# Editing a nanobody against a GNAT family acetyltransferase

The target is a GNAT family acetyltransferase from Gammaproteobacteria.

Target sequence: MTPDFTIREAILKDVPAIAVLGRATYKEHFSDIWHNIDSFLDADFTHDAIESCINSPSSHRYLLALKSDVLIGFAKLNINSELKDMGKLCIELQKIYVKKDNVGNNLGSVLLHKVMELALALGSKYVWLDVLKNNVQAQRFYQRHQFSIVDEIPYKTDKYELGMFVMVKMLEK

Starting nanobody, numbered sequentially along the chain: QVQLQESGGGLVQAGGSLRLSCAASGSVSDNNIMTWYRQAPGKQREWVATMNSYGDTLYASSVEGRFTLSRDNAKNTVYLQMNSLKPEDTAVYYCNLQQGDGQYWGQGTQVTVSS

A model of the two together, with the target as the first chain:
């Protein structure tokens, strides 16, 4: 009955594990929409990029899920991120990645609940994200957690012209 | 199994007001999200406003200050008060209810704002 994983915030020693998991997970889910996925990955999942975020906790947070000290998922937050032209400061859930092999898979829900707890503790009223329009499964996951679609923006890869939905959850006090 | 019934649309002069209702019936959860969208002919559907079950609201910038959401939980009904209406508010207005894994849509109600 006890969950066999833990959630904590990242520290600098976690940087290599975040980089490895982030690159592997992105390839598993999104290789079909890129000709050259590695050029994208080399921008976001370098050790330096992740270290910079961990060293700036007023602007960025990583929440990690670990099973027996092995990283199995993470969420990345941008703090004080503006939502559209509405002038409202909120927290962006920029990334939420879960290792594909991980069975018993309420891990995404557990991570998302921890994201919301952290956002409330930081005084935010809103969490927002964007999600590919063709990723219906992810959209259903967010809708199940009370995110609503509030906008649609363009998105392009080197292979496709896609669109994204912007989704928002109003946090409960 | 939820059914939504919109009402309150009609023809109104610019500067006027209308109040839309979205009544939900069936197995309505205490934890739901009710959202208004609108669609003008030949345009994409546009988000207008959202209310959670606690009464918190969020509005599109094009309507903020002019439109107000409220709800009557006893009647499972959400209201959209639309003031200072403009011709560009002309559209079919759709109510959406989201609970658990489900989304439910009403049939829409026409709002026409004449200049």
């Amino acid at each position: 009955m006890t969950p066999d994983f833990t959630i904590r915030e990242a520290i600098l020693k976690d940087v290599p594990a975040i980089a490895v998991l982030g690159r592997a997970t992105y390839k598993e889910h999104f290789s079909d929409i890129w000709h050259n996925i590695d050029s994208f990955l080399d921008a976001d999942f370098t050790h330096d990029a992740i270290e910079s975020c961990i060293n700036s906790p007023s602007s960025h947070r990583y929440l990690l899920a670990l099973k027996s000290d092995v990283l199995i998922g993470f969420a990345k937050l941008n703090i004080n991120s503006e939502l559209k032209d509405m002038g409202k400061l909120c927290i962006e859930l920029q990334k939420i990645y879960v290792k594909k092999d991980n069975v018993g898979n309420n891990l995404g829900s557990v991570l998302l609940h921890k994201v919301m707890e952290l956002a409330l503790a930081l005084g935010s009223k809103y969490v927002w994200l964007d999600v590919l329009k063709n990723n219906v499964q992810a959209q259903r996951f967010y809708q199940r957690h009370q995110f609503s679609i509030v906008d649609e923006i363009p998105y392009k890869t080197d292979k496709y012209e896609l669109g994204m939905f912007v989704m928002v959850k109003m946090l409960e006090k | 199994q939820v059914q939504l019934q919109e009402s309150g649309g009609g023809l109104v002069q610019a500067g006027g007001s209308l109040r839309l209702s979205c009544a939900a019936s069936g197995s309505v959860s205490d934890n739901n999200i009710m959202t208004w969208y609108r669609q003008a002919p030949g345009k994409q559907r546009e988000w207008v406003a959202t209310m959670n079950s606690y009464g918190d609201t969020l509005y599109a910038s094009s309507v903020e200050g002019r439109f107000t959401l409220s709800r009557d939980n006893a009647k499972n009904t959400v209201y959209l008060q639309m003031n200072s209406l403009k011709p560009e508010d002309t559209a079919v207005y759709y109510c959406n209810l989201q609970q658990g894994d489900g989304q439910y849509w009403g049939q829409g109600t026409q709002v026409t704002v004449s200049s």

Every structure and effect on binding described here comes from computation, with no experiment behind it.

## L to V at position 58

This edit in the binder's CDR2 is predicted to destabilize the complex greatly. L58 lies against target M86, K88, Y126 and V168, whereas the valine variant has no reliable pose. Valine is shorter and branches near the backbone, so it may not reach this largely hydrophobic patch. The starting design remains the current lead.

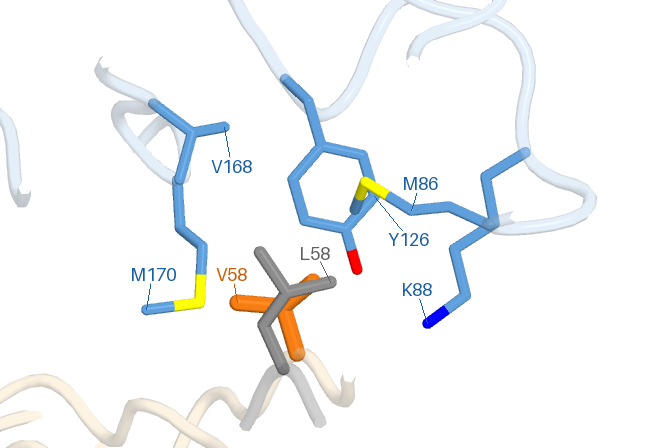
L to V at position 58 beside target M86, K88, Y126, V168 and M170, with the old side chain gray, the new one orange and target residues blue. Dashes in these pictures mark polar contacts in a single prediction; the description keeps to bonds found in a majority of the models.

## Y to R at position 59, D to S at position 101

Together these edits are computed to be very unfavorable, and both are dropped. Binder Y59 in CDR2 only grazes target M86, while D101 in CDR3 forms a salt bridge with target R144. Serine cannot supply that charge, but without a dependable pose or separate tests, neither edit can be blamed alone.

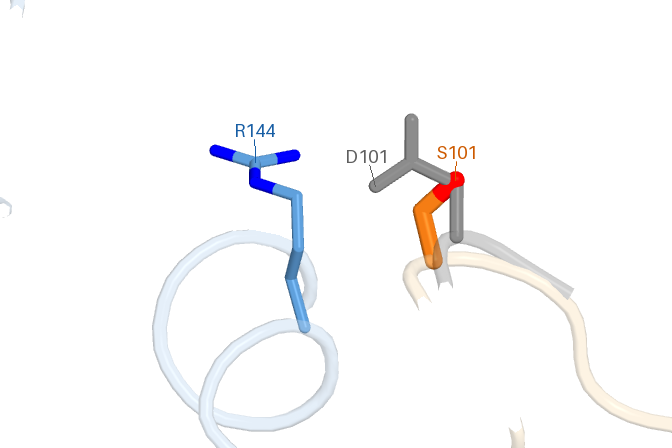
D to S at position 101 near target R144, with the variant laid onto the earlier pose.

## Y to E at position 54, G to D at position 100, Q to M at position 103

A large destabilization is predicted, so the lead is unchanged. In the lead, binder Y54 rests on target E172, G100 skims target Q143 and R144, and Q103 hydrogen-bonds to Q143. Glutamate might repel E172, and methionine gives up the hydrogen-bonding amide, but no trustworthy pose emerges to check either idea.

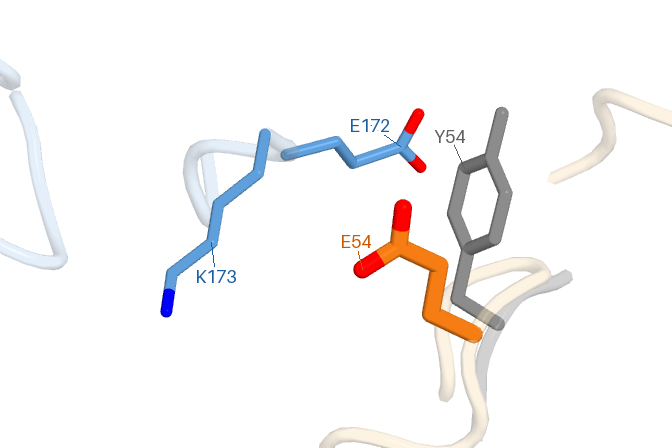
Y to E at position 54, with target E172 and K173.

## N to D at position 31

This CDR1 edit leaves predicted stability essentially unchanged and is not kept. Binder N31 has only marginal contact with target Q146, while D31 hydrogen-bonds to it. The new bond may simply offset the cost of drawing a charged group away from water.

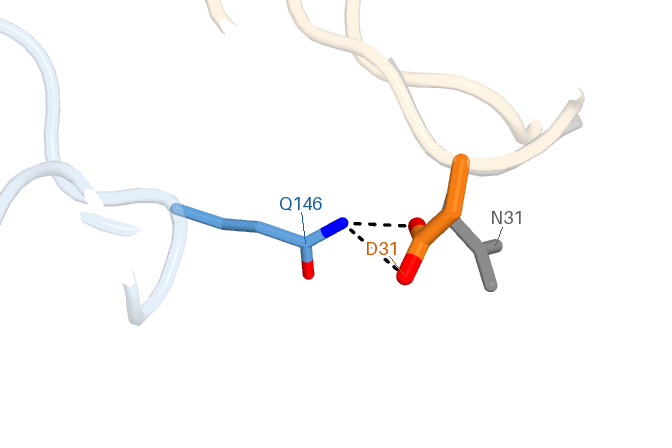
N to D at position 31, with target Q146.

## L to M at position 58

Methionine is predicted to stabilize the complex, and this variant becomes the current lead. Binder M58 keeps leucine's contacts with target M86, Y126 and V168, and trades K88 for M170. Its long, flexible, unbranched side chain plausibly fits this hydrophobic surface more closely.

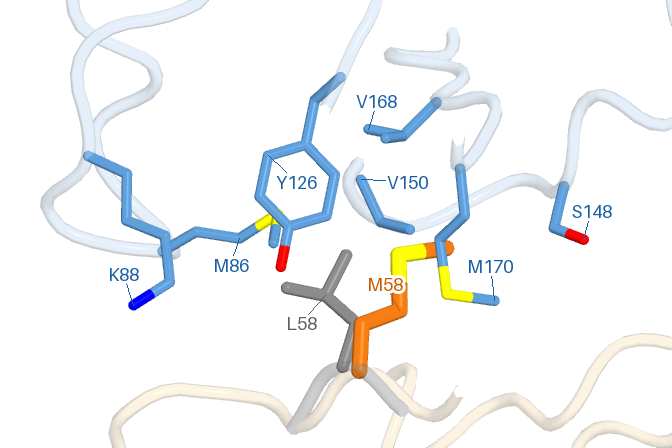
L to M at position 58 among target M86, K88, Y126, S148, V150, V168 and M170.

## Y to S at position 54, G to E at position 100

The pair is computed to be favorable, and both edits join M58 in the lead. Binder S54 hydrogen-bonds to target E172, where tyrosine had only packed, and E100 makes no lasting target contact.

Meanwhile, binder D101 loses its packing and salt bridge with target R144, and Q103 loses its hydrogen bond to target Q143. Those interactions are evidently dispensable here. Serine is the more visible explanation for the gain, though this variant does not separate the edits.

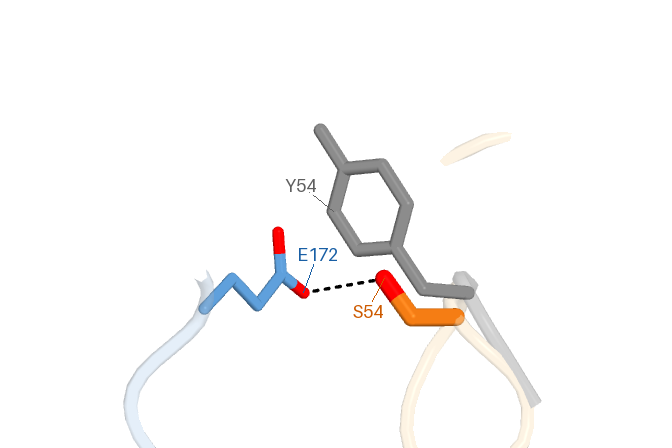
Y to S at position 54, with target E172.

## D to Q at position 56, Q to R at position 103

These edits are predicted to destabilize the complex and are set aside. Binder position 56 in CDR2 stays at the fringe of target M170 with either residue. Binder R103 replaces a faint contact to target Q143 with packing on I149 and F165 and a salt bridge to E152. These attractive-looking contacts do not explain the loss.

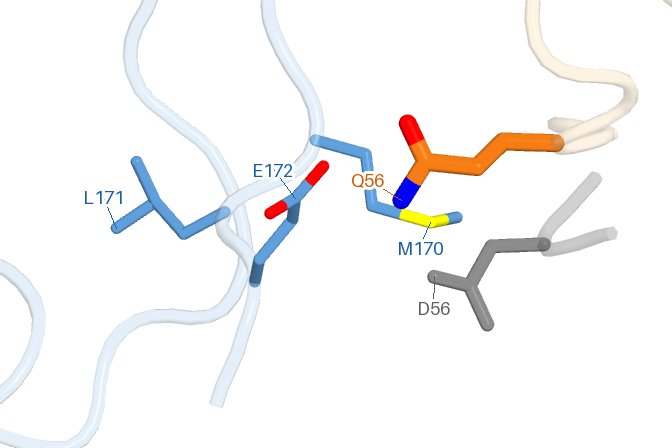
D to Q at position 56, with target M170, L171 and E172.

## I to D at position 33, S to V at position 53, T to R at position 57

The computed effect is strongly unfavorable, and the lead stands. In CDR1, binder D33 exchanges isoleucine's packing on target Q146 for a hydrogen bond to S148. In CDR2, V53 has no persistent contact and R57 only brushes target M170.

The binder also shifts, losing the hydrogen bond from framework Y37 to the target I149 backbone, N52's packing on target M170 and M58's on target M86. That wider disruption may account for the loss, whichever edit triggers it.

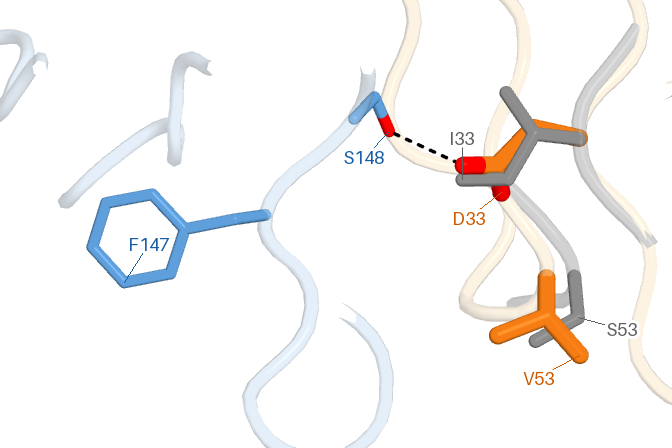
I to D at position 33 and S to V at position 53 near target F147 and S148, with the old binder laid onto the new pose.

## N to L at position 31, M to I at position 58

This variant is predicted to be much less stable and is discarded. Binder L31 remains peripheral, near target Q146 and E172. Binder I58 still meets target M86, Y126 and M170 but loses V168. Isoleucine, like valine, branches near the backbone, suggesting that this shape suits the patch poorly, although L31 may contribute.

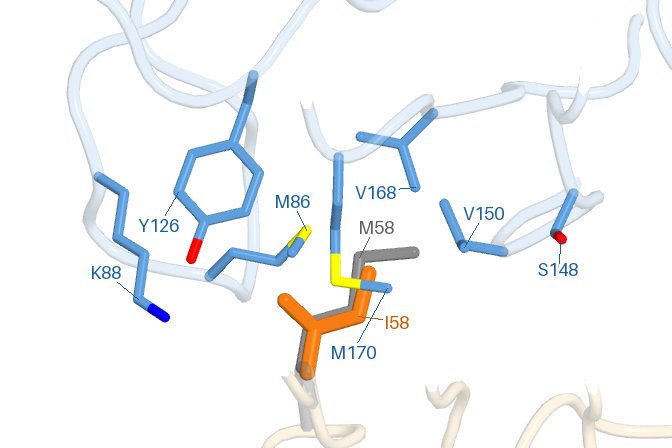
M to I at position 58 among target M86, K88, Y126, S148, V150, V168 and M170.

## N to Q at position 31, Q to M at position 98

The prediction is a large destabilization, so neither edit survives. Binder Q98 in CDR3 packs on target Q143 and hydrogen-bonds to the backbone of Q143 and F147, which methionine's side chain cannot do. In the shifted pose, M98 only skims target Q146 and S148, and Q31 has no stable contact. Losing the amide at 98 is the likelier cause, though it is not tested alone.

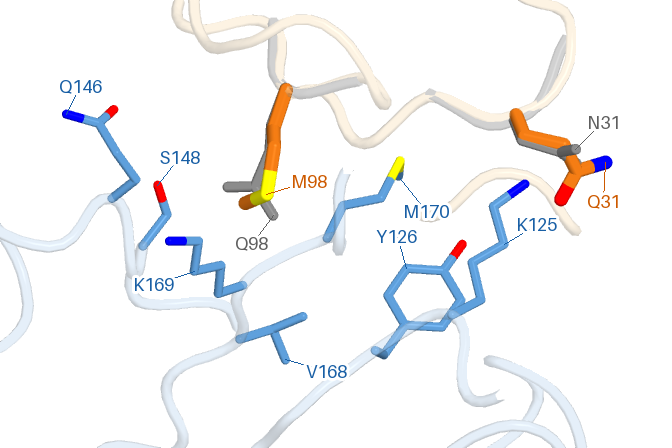
Q to M at position 98 and N to Q at position 31 near target K125, Y126, Q146, S148, V168, K169 and M170, with the old binder laid onto the new pose.

## N to Y at position 52, T to V at position 57

These CDR2 edits are computed to be highly unfavorable and are not retained. Binder N52 sits against target M170, while T57 lies at the edge of target Y126 and M170. A tyrosine ring might crowd M170, but the variant's pose is too uncertain to say.

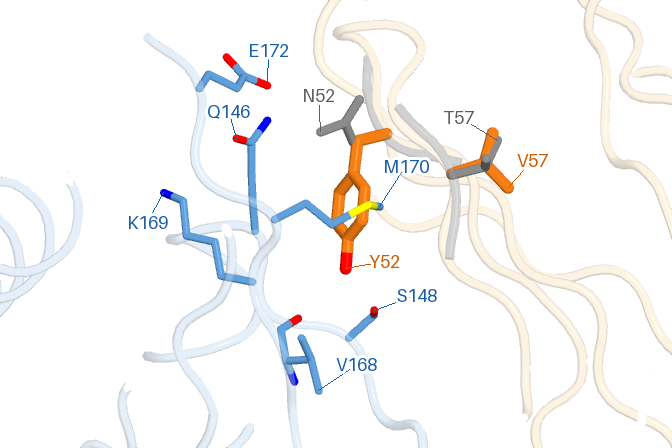
N to Y at position 52 and T to V at position 57 near target Q146, S148, V168, K169, M170 and E172, with the variant laid onto the earlier pose.

## D to S at position 56, Q to P at position 103

Predicted stability falls, and the lead stays as it is. Binder S56 gains a hydrogen bond to target E172, but P103 makes no sustained contact, and Q98 loses its bonds to the backbone of target Q143 and F147. Proline restricts backbone shape and may bend CDR3 enough to displace Q98.

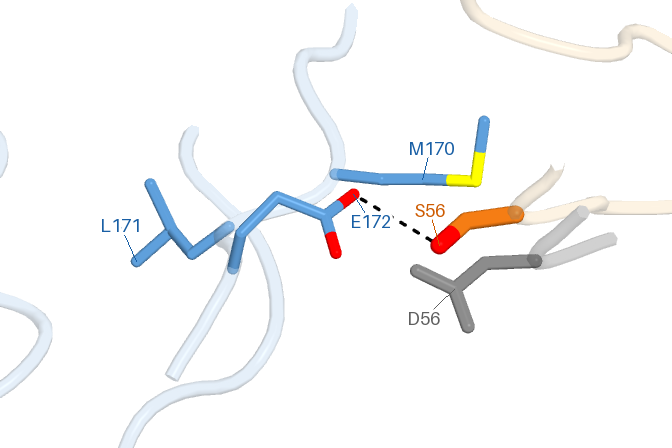
D to S at position 56, with target M170, L171 and E172.

## D to E at position 101

The edit is computed to be about neutral and is not adopted. Binder D101 no longer engages the target consistently in this lead, and neither does E101. Lengthening an unengaged side chain while keeping its charge would be expected to matter little.

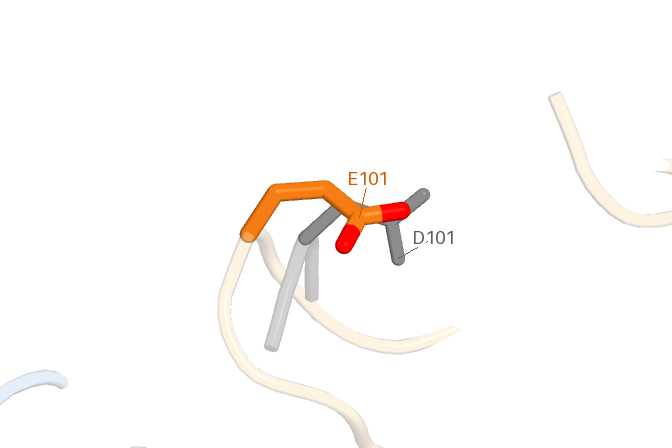
D to E at position 101, with no target residue close enough to draw.

## I to V at position 33, S to G at position 53, D to Q at position 56

The combination is predicted to stabilize the complex, and all three edits enter the lead. Binder V33 preserves the packing on target Q146, and G53 makes no steady contact. Binder Q56 now lies against target M170 and hydrogen-bonds to the L171 backbone, while the binder's N31 backbone gains a bond to Q146.

Q56 made only slight contacts in the earlier variant with R103. Smaller residues at 33 and 53 may let the loops settle closer, but the credit belongs to the set.

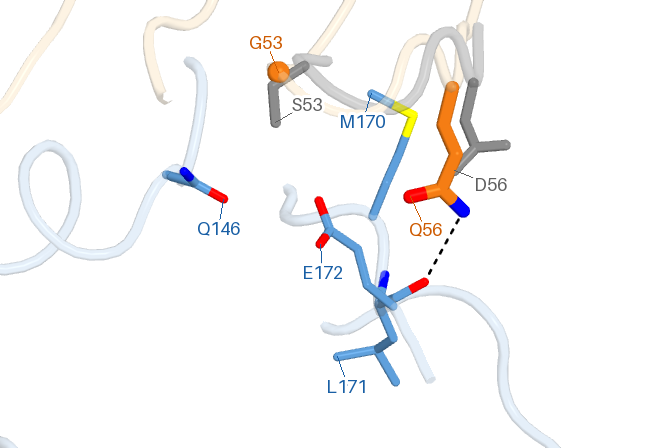
D to Q at position 56 and S to G at position 53, with target Q146, M170, L171 and E172.

## S to Y at position 54

Restoring tyrosine is computed to be very unfavorable, so serine stays. Binder S54 now only grazes target E172. Y54 instead packs on target Q146, and binder Q98 loses its bond to the target Q143 backbone. This single edit suggests that serine's value here lies in its small size more than in a particular hydrogen bond.

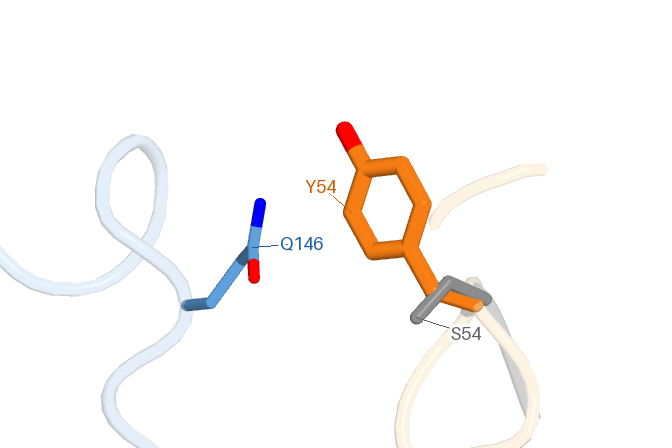
S to Y at position 54 near target Q146, with the old binder laid onto the new pose.

## T to I at position 57

Isoleucine is predicted to destabilize the complex, and threonine is kept. Both make only slight contact with target M170, yet the pose moves. Binder Y37 gains packing on target V150 and Q56 bonds to the M170 backbone, but binder E46 approaches the like-charged target D85. Binder N31 and V33 lose their hold on target Q146, and N52 leaves M170. Threonine may therefore matter indirectly, by shaping CDR2.

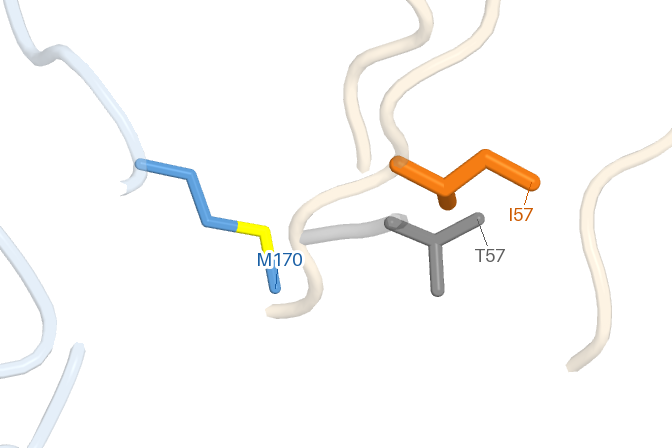
T to I at position 57, with target M170.

## S to V at position 54

This edit is computed to be unfavorable and is not kept. Binder V54 only brushes target Q146, and the pose shifts. Binder Q56 bonds to the target E172 backbone, and Q98 bonds to and packs on target I149. However, N31 and V33 again lose Q146, and N52 loses M170. Even modest hydrophobic bulk at 54 appears to unsettle the fit.

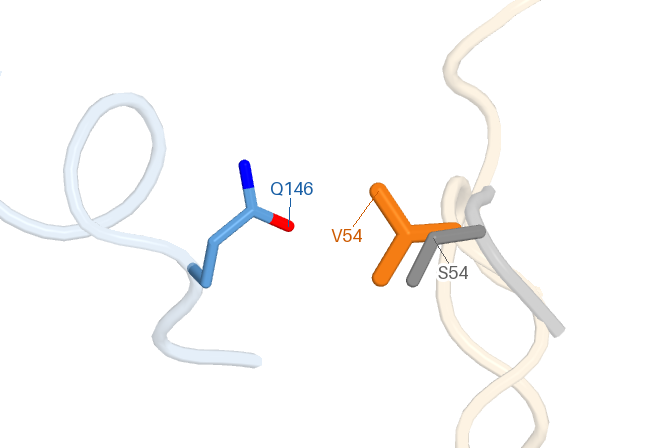
S to V at position 54 near target Q146, with the old binder laid onto the new pose.

## The best design and what the target favors

The best design carries V33, G53, S54, Q56, M58 and E100. It is predicted to form a far more stable complex than the start, with a confidently modelled interface.

Final sequence: QVQLQESGGGLVQAGGSLRLSCAASGSVSDNNVMTWYRQAPGKQREWVATMNGSGQTMYASSVEGRFTLSRDNAKNTVYLQMNSLKPEDTAVYYCNLQQEDGQYWGQGTQVTVSS

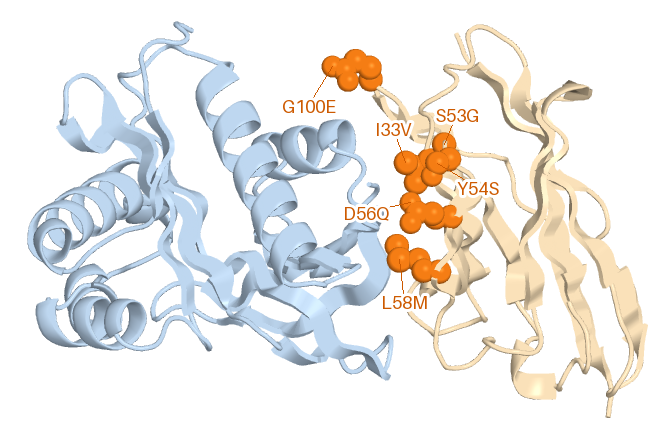
The whole final complex, with the target pale blue, the binder pale orange and side chains that differ from the start as orange spheres.

The predictions favor covering the target's hydrophobic patch, formed by M86 and the strand residues Y126, V150, V168 and M170. Flexible methionine at binder position 58 suits it best among the residues tried. Framework W47 covers M86 and V150, while T50, N52 and Q56 gather around M170.

Around that patch, they favor neutral polar side chains that hydrogen-bond, mostly to the target backbone: binder Q98 to Q143 and F147, Y37 to I149, Q56 to L171, and N52 to E172. Target Q146 is held by the binder's N31 backbone and a compact hydrophobic residue at 33. Small serine at 54 and threonine at 57 appear to preserve this arrangement.

The predictions argue against valine or isoleucine at 58, bulkier residues at 54 or 57 and, more tentatively, losing the amide at 98 or placing proline at 103. Salt bridges from CDR3 appear unnecessary, and new contacts offer little when they displace the established ones on Q143, Q146 and M170.